# Fitting a minibinder to the sheet edge of an SNF2-related protein

The starting design was an 81-residue minibinder that laid its first strand alongside a strand of its target, an SNF2-related protein from Bacillota (possibly a single domain of it).

Target sequence: MGLGKTFVGSEKLWELNTPFNLVICQKSKINDWIDHFNEYYSDDYQVIRYSKQPISTIPTDSILVVNYETAWRRPELLKLRNFTLMLDESSKIKNERSNQSKFILKLKPENVILLSGTPTGGKYEELWSNFICWDGISRRKYF

Starting binder sequence: DRELIFIMRRDEEAISFTIRLGGFFGVSPSELAERLRHRDDRASFEEDGDDLVIRAPRDPEISRRFAEAFRALLAELERER

Binder residues L4, F6 and M8 formed backbone hydrogen bonds with target S116, L114 and V112. On one face of this shared sheet, binder I5 and I7 met target V8, K12, I113 and L115, while binder D51 formed a salt bridge with that lysine. On the other, the binder's second helix leaned against the target helix carrying W128 and F131.

All structures and effects on binding here are a prediction model's presumably reasonable guesses, not measurements. Each mutant was made from, and compared with, the best design so far.

## The paired strand and the helix beside it

The first mutant was E3Y/M8I/R10N. Binder E3 had rested on target K5 and V8, M8 had touched target W134, and R10 had only grazed the region around target E110. The combination was predicted to strengthen binding and was carried forward.

The binder shifted, placing Y3 against target G4 and K5 and I8 against target F131 and I132. N10 gained a backbone hydrogen bond to target E110, and binder R20 and S63 reached target V8 and I132, respectively. Longer strand pairing and better hydrophobic seating may both have helped, but no single mutation can take the credit.

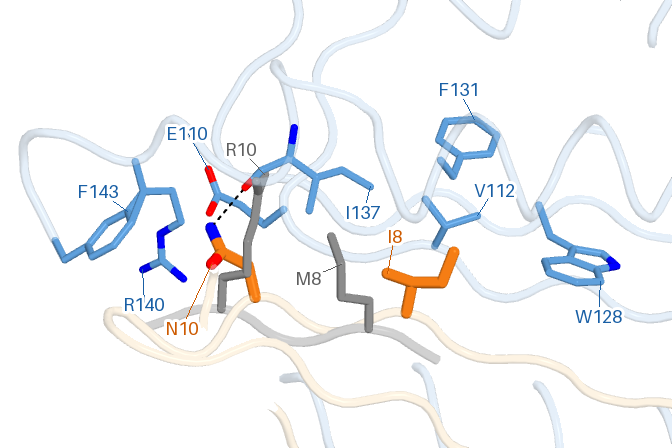
M8I and R10N, old side chains gray and new ones orange, with target residues including E110, V112, F131 and I137 in blue. These views use one predicted model apiece and draw its polar contacts as dashes; a bond that most other predictions lack is treated as absent in the text.

S63N changed the helix serine that now lay against target I132. It underperformed in silico and was dropped. Asparagine touched the same isoleucine, so the contacts did not explain the loss.

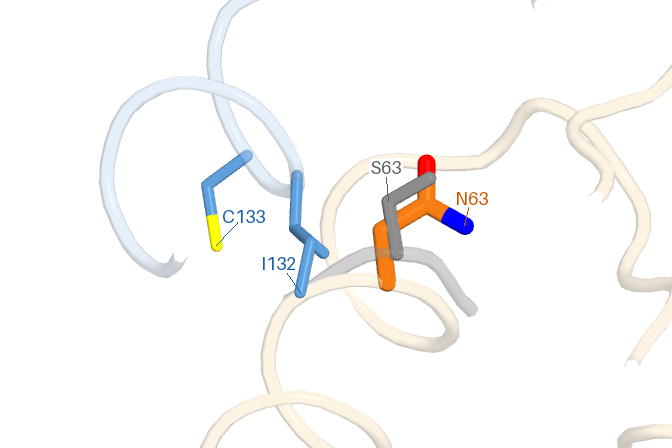
S63N beside target I132 and C133.

I8F put an aromatic ring where isoleucine had met target F131 and I132. Predicted binding was essentially unchanged, and I8 stayed. The ring also reached target V112, L114, W128 and W134, but binder F6 lost target I132 and binder R71 lost a hydrogen bond to target S129. Gains and losses may have cancelled.

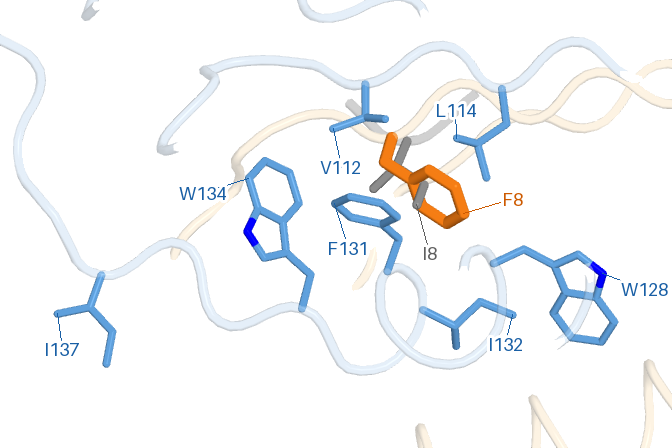
I8F among target L114, W128, F131, I132 and W134.

## The chain ends and the second strand

R2Y replaced a loop arginine that had only brushed target S116 and G117. The predicted effect was negative, so R2 remained. Tyrosine was just as loosely engaged, leaving no evident cause at the interface.

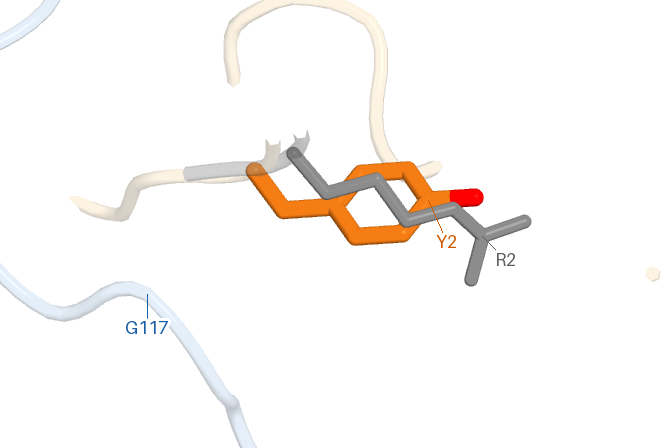
R2Y near target G117.

R81N altered the binder's C-terminal residue, which had no lasting contact with the target. It made no appreciable predicted difference and was not kept. Asparagine also stayed free, as seems consistent with that result, although binder E12 picked up a salt bridge to target R139.

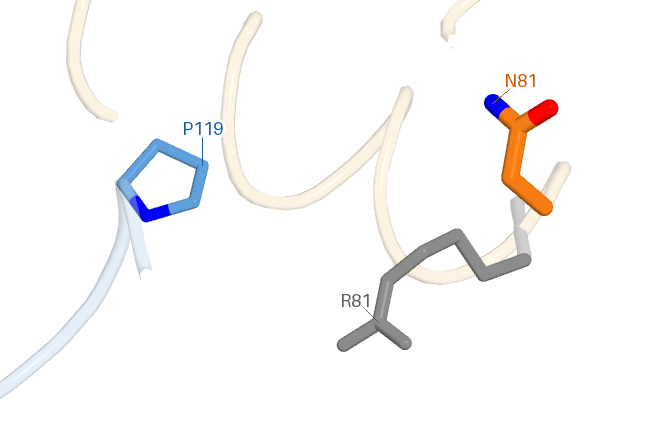
R81N, shown with target P119.

F17L trimmed a second-strand residue that had leaned on target I132. The mutant was predicted to bind worse and was set aside. Leucine scarcely reached that isoleucine, and binder R20 came off target V8. The ring's reach was probably useful from this more distant strand.

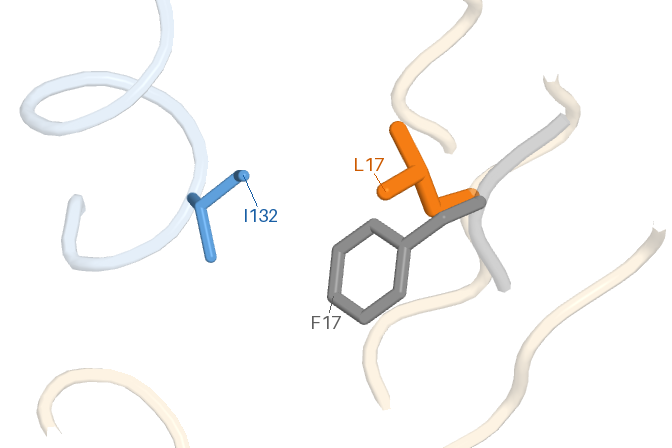
F17L opposite target I132.

## The two faces of the shared sheet

In Y3K/F6L/D51E, the tyrosine had touched target G4 and K5, the phenylalanine target L114 and I132, and the aspartate target K12. The set was predicted to weaken binding and was discarded.

K3 formed salt bridges with target D88 and E89, L6 touched target L114 and W128, and E51 kept the bridge to target K12. Binder N10, however, lost its backbone bond to target E110. The cause could not be isolated, but exposed salt bridges often repay little of their desolvation cost.

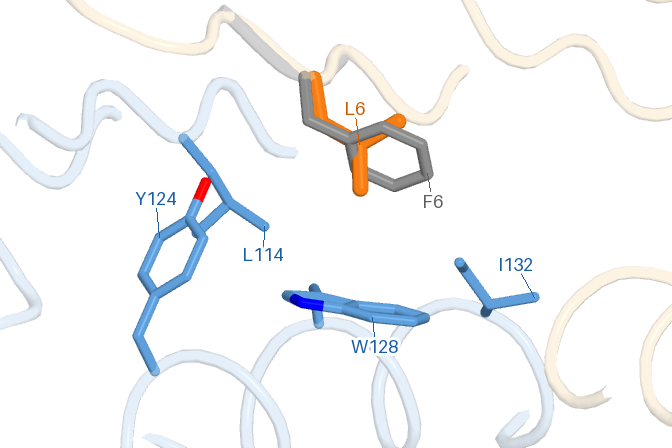
F6L, from the triple mutant, with target L114, Y124, W128 and I132.

L4V/F70L/L74I changed a strand leucine that had touched target Y124 and two helix residues that had covered target W128. It performed about equally in silico and was not adopted. V4 kept its backbone bond to target S116 but left the tyrosine, while L70 and I74 still met the tryptophan. That patch seemed to accept various hydrophobic shapes.

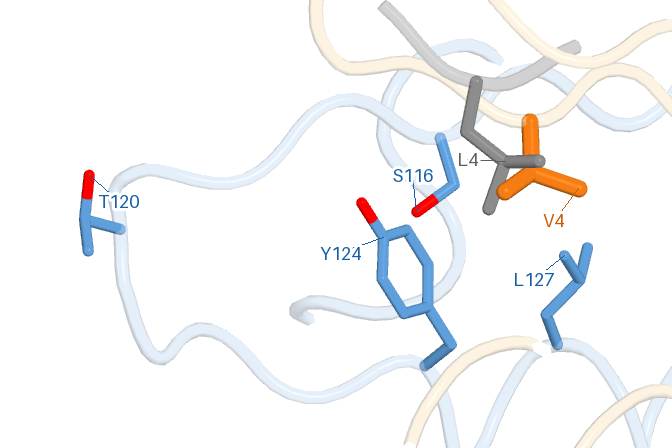
L4V with target S116, T120, Y124 and L127.

L4F/I8V/D51N changed the same leucine, the isoleucine against target F131 and I132, and the aspartate paired with target K12. This mutant underperformed in silico and was dropped. F4 added contact with target P119, but V8 lost its side-chain packing and neutral N51 could not form the salt bridge. Either loss could have outweighed the gain, and the larger ring may itself have fitted poorly.

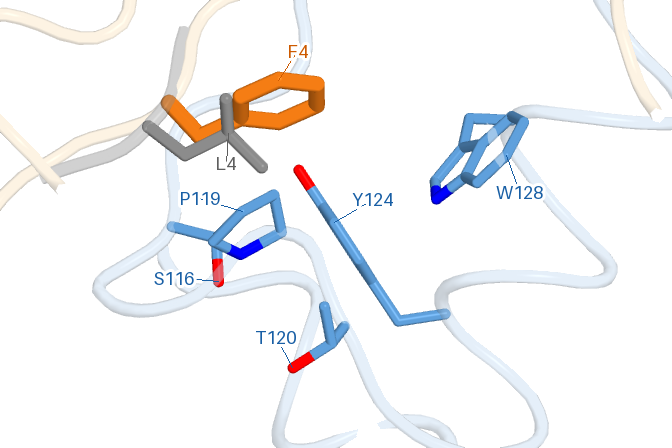
L4F with target S116, P119, Y124 and W128.

F6L was then made alone, replacing the ring that lay on target L114 and I132. It was predicted to bind better and became the best design so far.

Leucine kept both partners and the backbone bond. Binder E78 gained contact with target T120, while L4 left target Y124 and N10 lost its bond to target E110. A smaller, more adaptable side chain may have let the binder settle more comfortably. The result also suggested that the predicted loss with Y3K/F6L/D51E involved the other two mutations, since both F6L and the missing N10 bond were tolerated here.

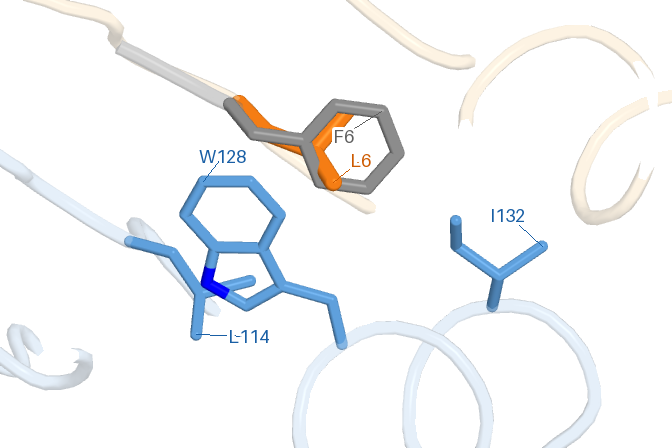
F6L alone, with target L114, W128 and I132.

In L4R/D11F/F70W, the leucine had by now been resting on target P119, the aspartate had skimmed target R140, and the phenylalanine had met target W128. The predicted effect was negative, and none was retained.

R4 reached target W128 and hydrogen-bonded to the backbone of target T120, F11 found no stable partner, and W70 added target I132. Binder L74 moved from target W128 to E125. Crowding around the target tryptophan or an exposed ring at binder position 11 could have been responsible.

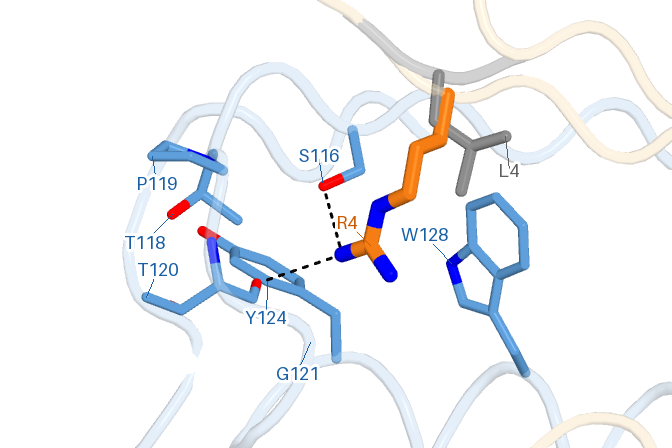
L4R with target S116, P119, T120 and W128.

L6G removed the side chain lying against target L114 and I132. It was predicted to weaken binding, so leucine stayed. Glycine preserved the strand pairing and added a backbone hydrogen bond to target Y124, but binder I8, F66 and A67 all lost target I132. Position 6 apparently supported a whole hydrophobic cluster, and glycine is also a poor strand former.

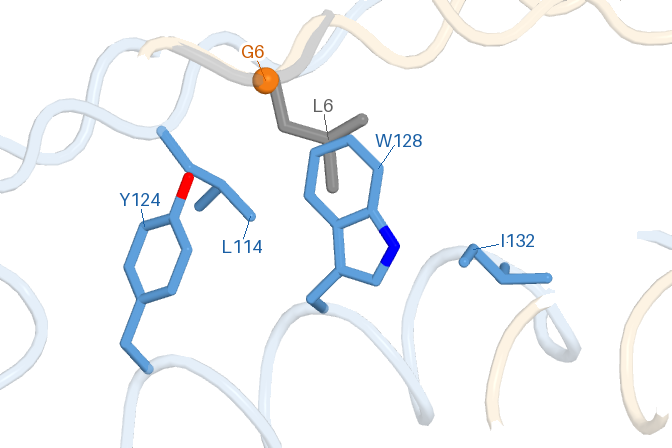
L6G with target L114, Y124, W128 and I132.

## The binder's second helix

A67M lengthened an alanine that had sat against target I132. The predicted effect was neutral, and alanine was retained. Methionine met target S129 and C133 instead, apparently trading one patch for another of similar value.

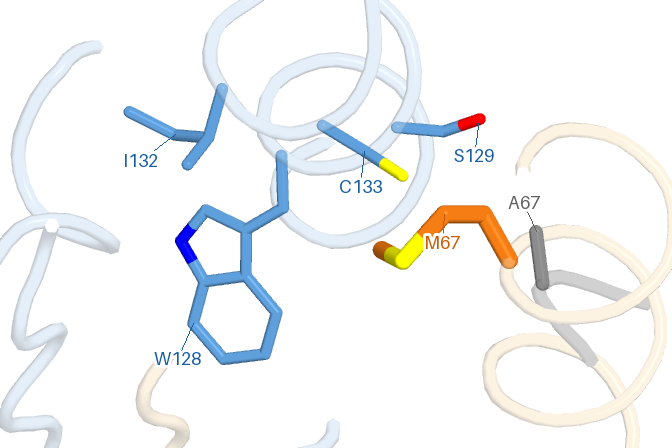
A67M beside target W128, S129, I132 and C133.

P60E/S63N/F70L changed a proline without a regular target partner, a serine then touching target C133, and the ring on target W128. Predicted binding stayed about level, and the set was not carried forward. E60 remained free, L70 kept the tryptophan, and N63 hydrogen-bonded to the backbone of target I132, while binder E78 lost its hold on target T120. The earlier predicted penalty of S63N may have depended on context or been offset here.

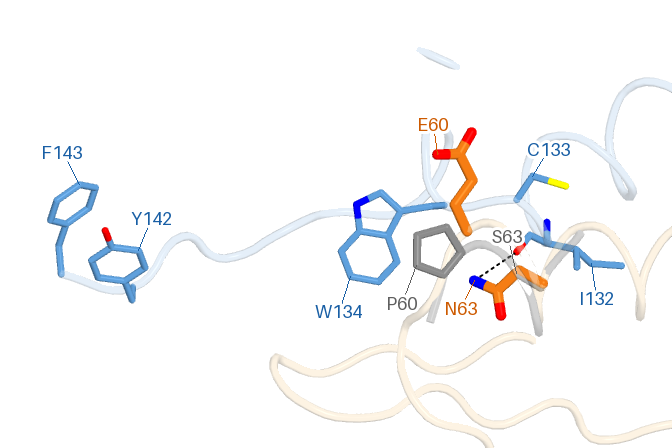
S63N and P60E near target I132, C133, W134 and Y142.

## The face toward target V8 and K12

I5V shortened the strand residue that met target V8 and L115. It matched the best design so far in silico and was not adopted. Valine kept both partners, which probably sufficed, although binder L6 and I8 lost some packing on the opposite face.

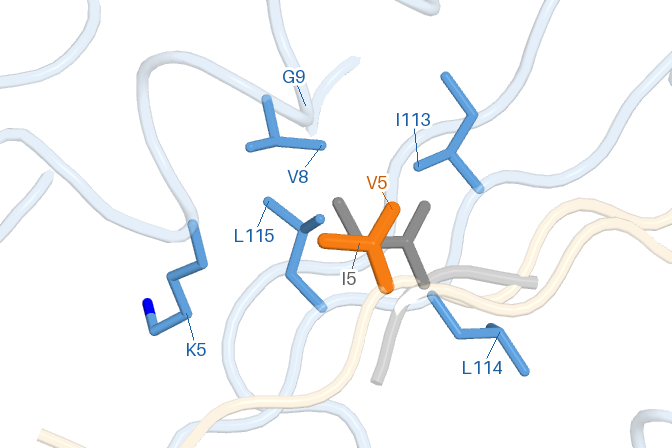
I5V with target K5, V8, I113 and L115.

I7V made the same substitution where isoleucine had touched target K12 and I113. It outperformed the best design so far in silico and replaced it. Valine held both contacts, and binder N10 regained its backbone bond to target E110. Slightly less bulk, still β-branched, may have let the end of the strand close against the target.

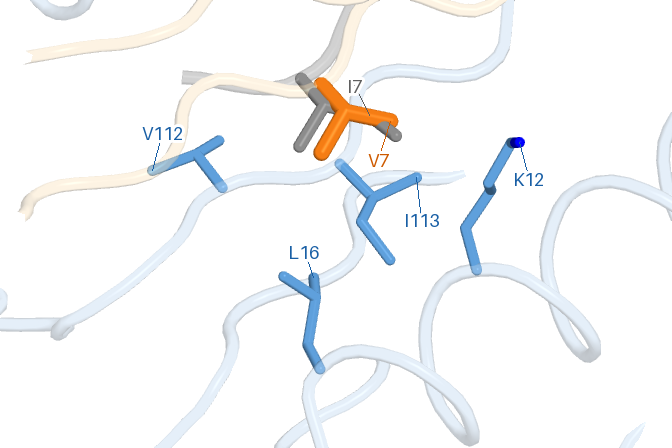
I7V with target K12, L16, V112 and I113.

In I5K/R20L/R64Q, the isoleucine had contacted target K5, V8 and L115. Binder R20 had lain on target V8, near the like charge of target K12, and R64 had hardly reached target C133. The mutant was predicted to bind far worse and was rejected.

K5 of the binder still lay against target V8 and L115, L20 made only glancing contact with that valine, and Q64 remained peripheral. Binder R71 also lost a salt bridge with target E125, and S63 a hydrogen bond to target I132. A lysine in a hydrophobic site near target lysines seemed the likeliest cause, though it was never tested alone.

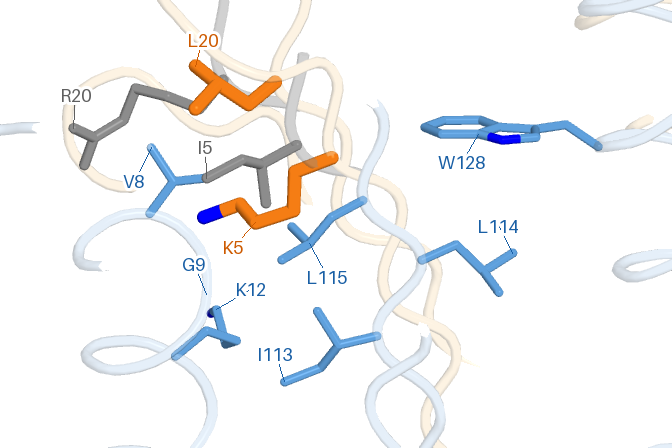
I5K and R20L with target V8, K12, I113 and L115.

## The whole interface

The best design overall carried E3Y/F6L/I7V/M8I/R10N, all in the first strand. It was predicted to bind far better than the starting design, with a confidently modelled interface.

Final binder sequence: DRYLILVIRNDEEAISFTIRLGGFFGVSPSELAERLRHRDDRASFEEDGDDLVIRAPRDPEISRRFAEAFRALLAELERER

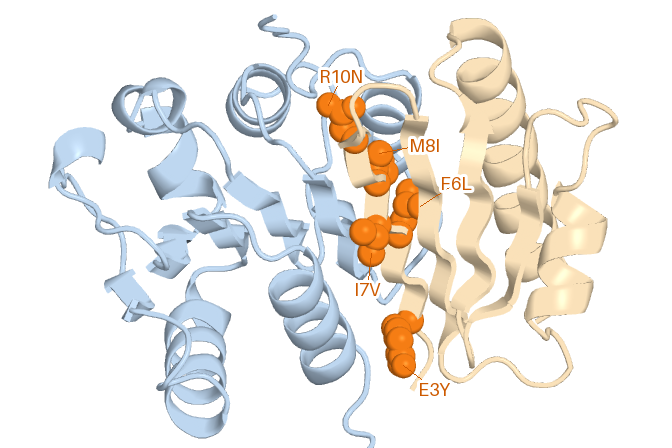
The final complex, target pale blue and binder pale orange, with side chains that differ from the start as orange spheres.

The predictions favor a binder strand that pairs through positions 4, 6, 8 and 10 with target S116, L114, V112 and E110. Its middle should carry moderately sized hydrophobic side chains: leucine at 4 and 6, isoleucine or valine at 5, valine at 7, and isoleucine or phenylalanine at 8. Binder Y3 and N10 were favored at the ends, though only as a group with I8.

Around that strand, the favored designs cover target I132 with binder F17 and the second helix, meet target W128 with hydrophobic residues at 70 and 74, and offer target K12 an aspartate at 51. The predictions argue against glycine at 6 and shortening F17 to leucine. Less certainly, because these came in combinations, they argue against positive charge at 3, 4 or 5, valine at 8, and losing the charge at 51. Extra contacts alone did not reliably improve predicted binding, whereas slightly smaller side chains that kept their partners did at positions 6 and 7.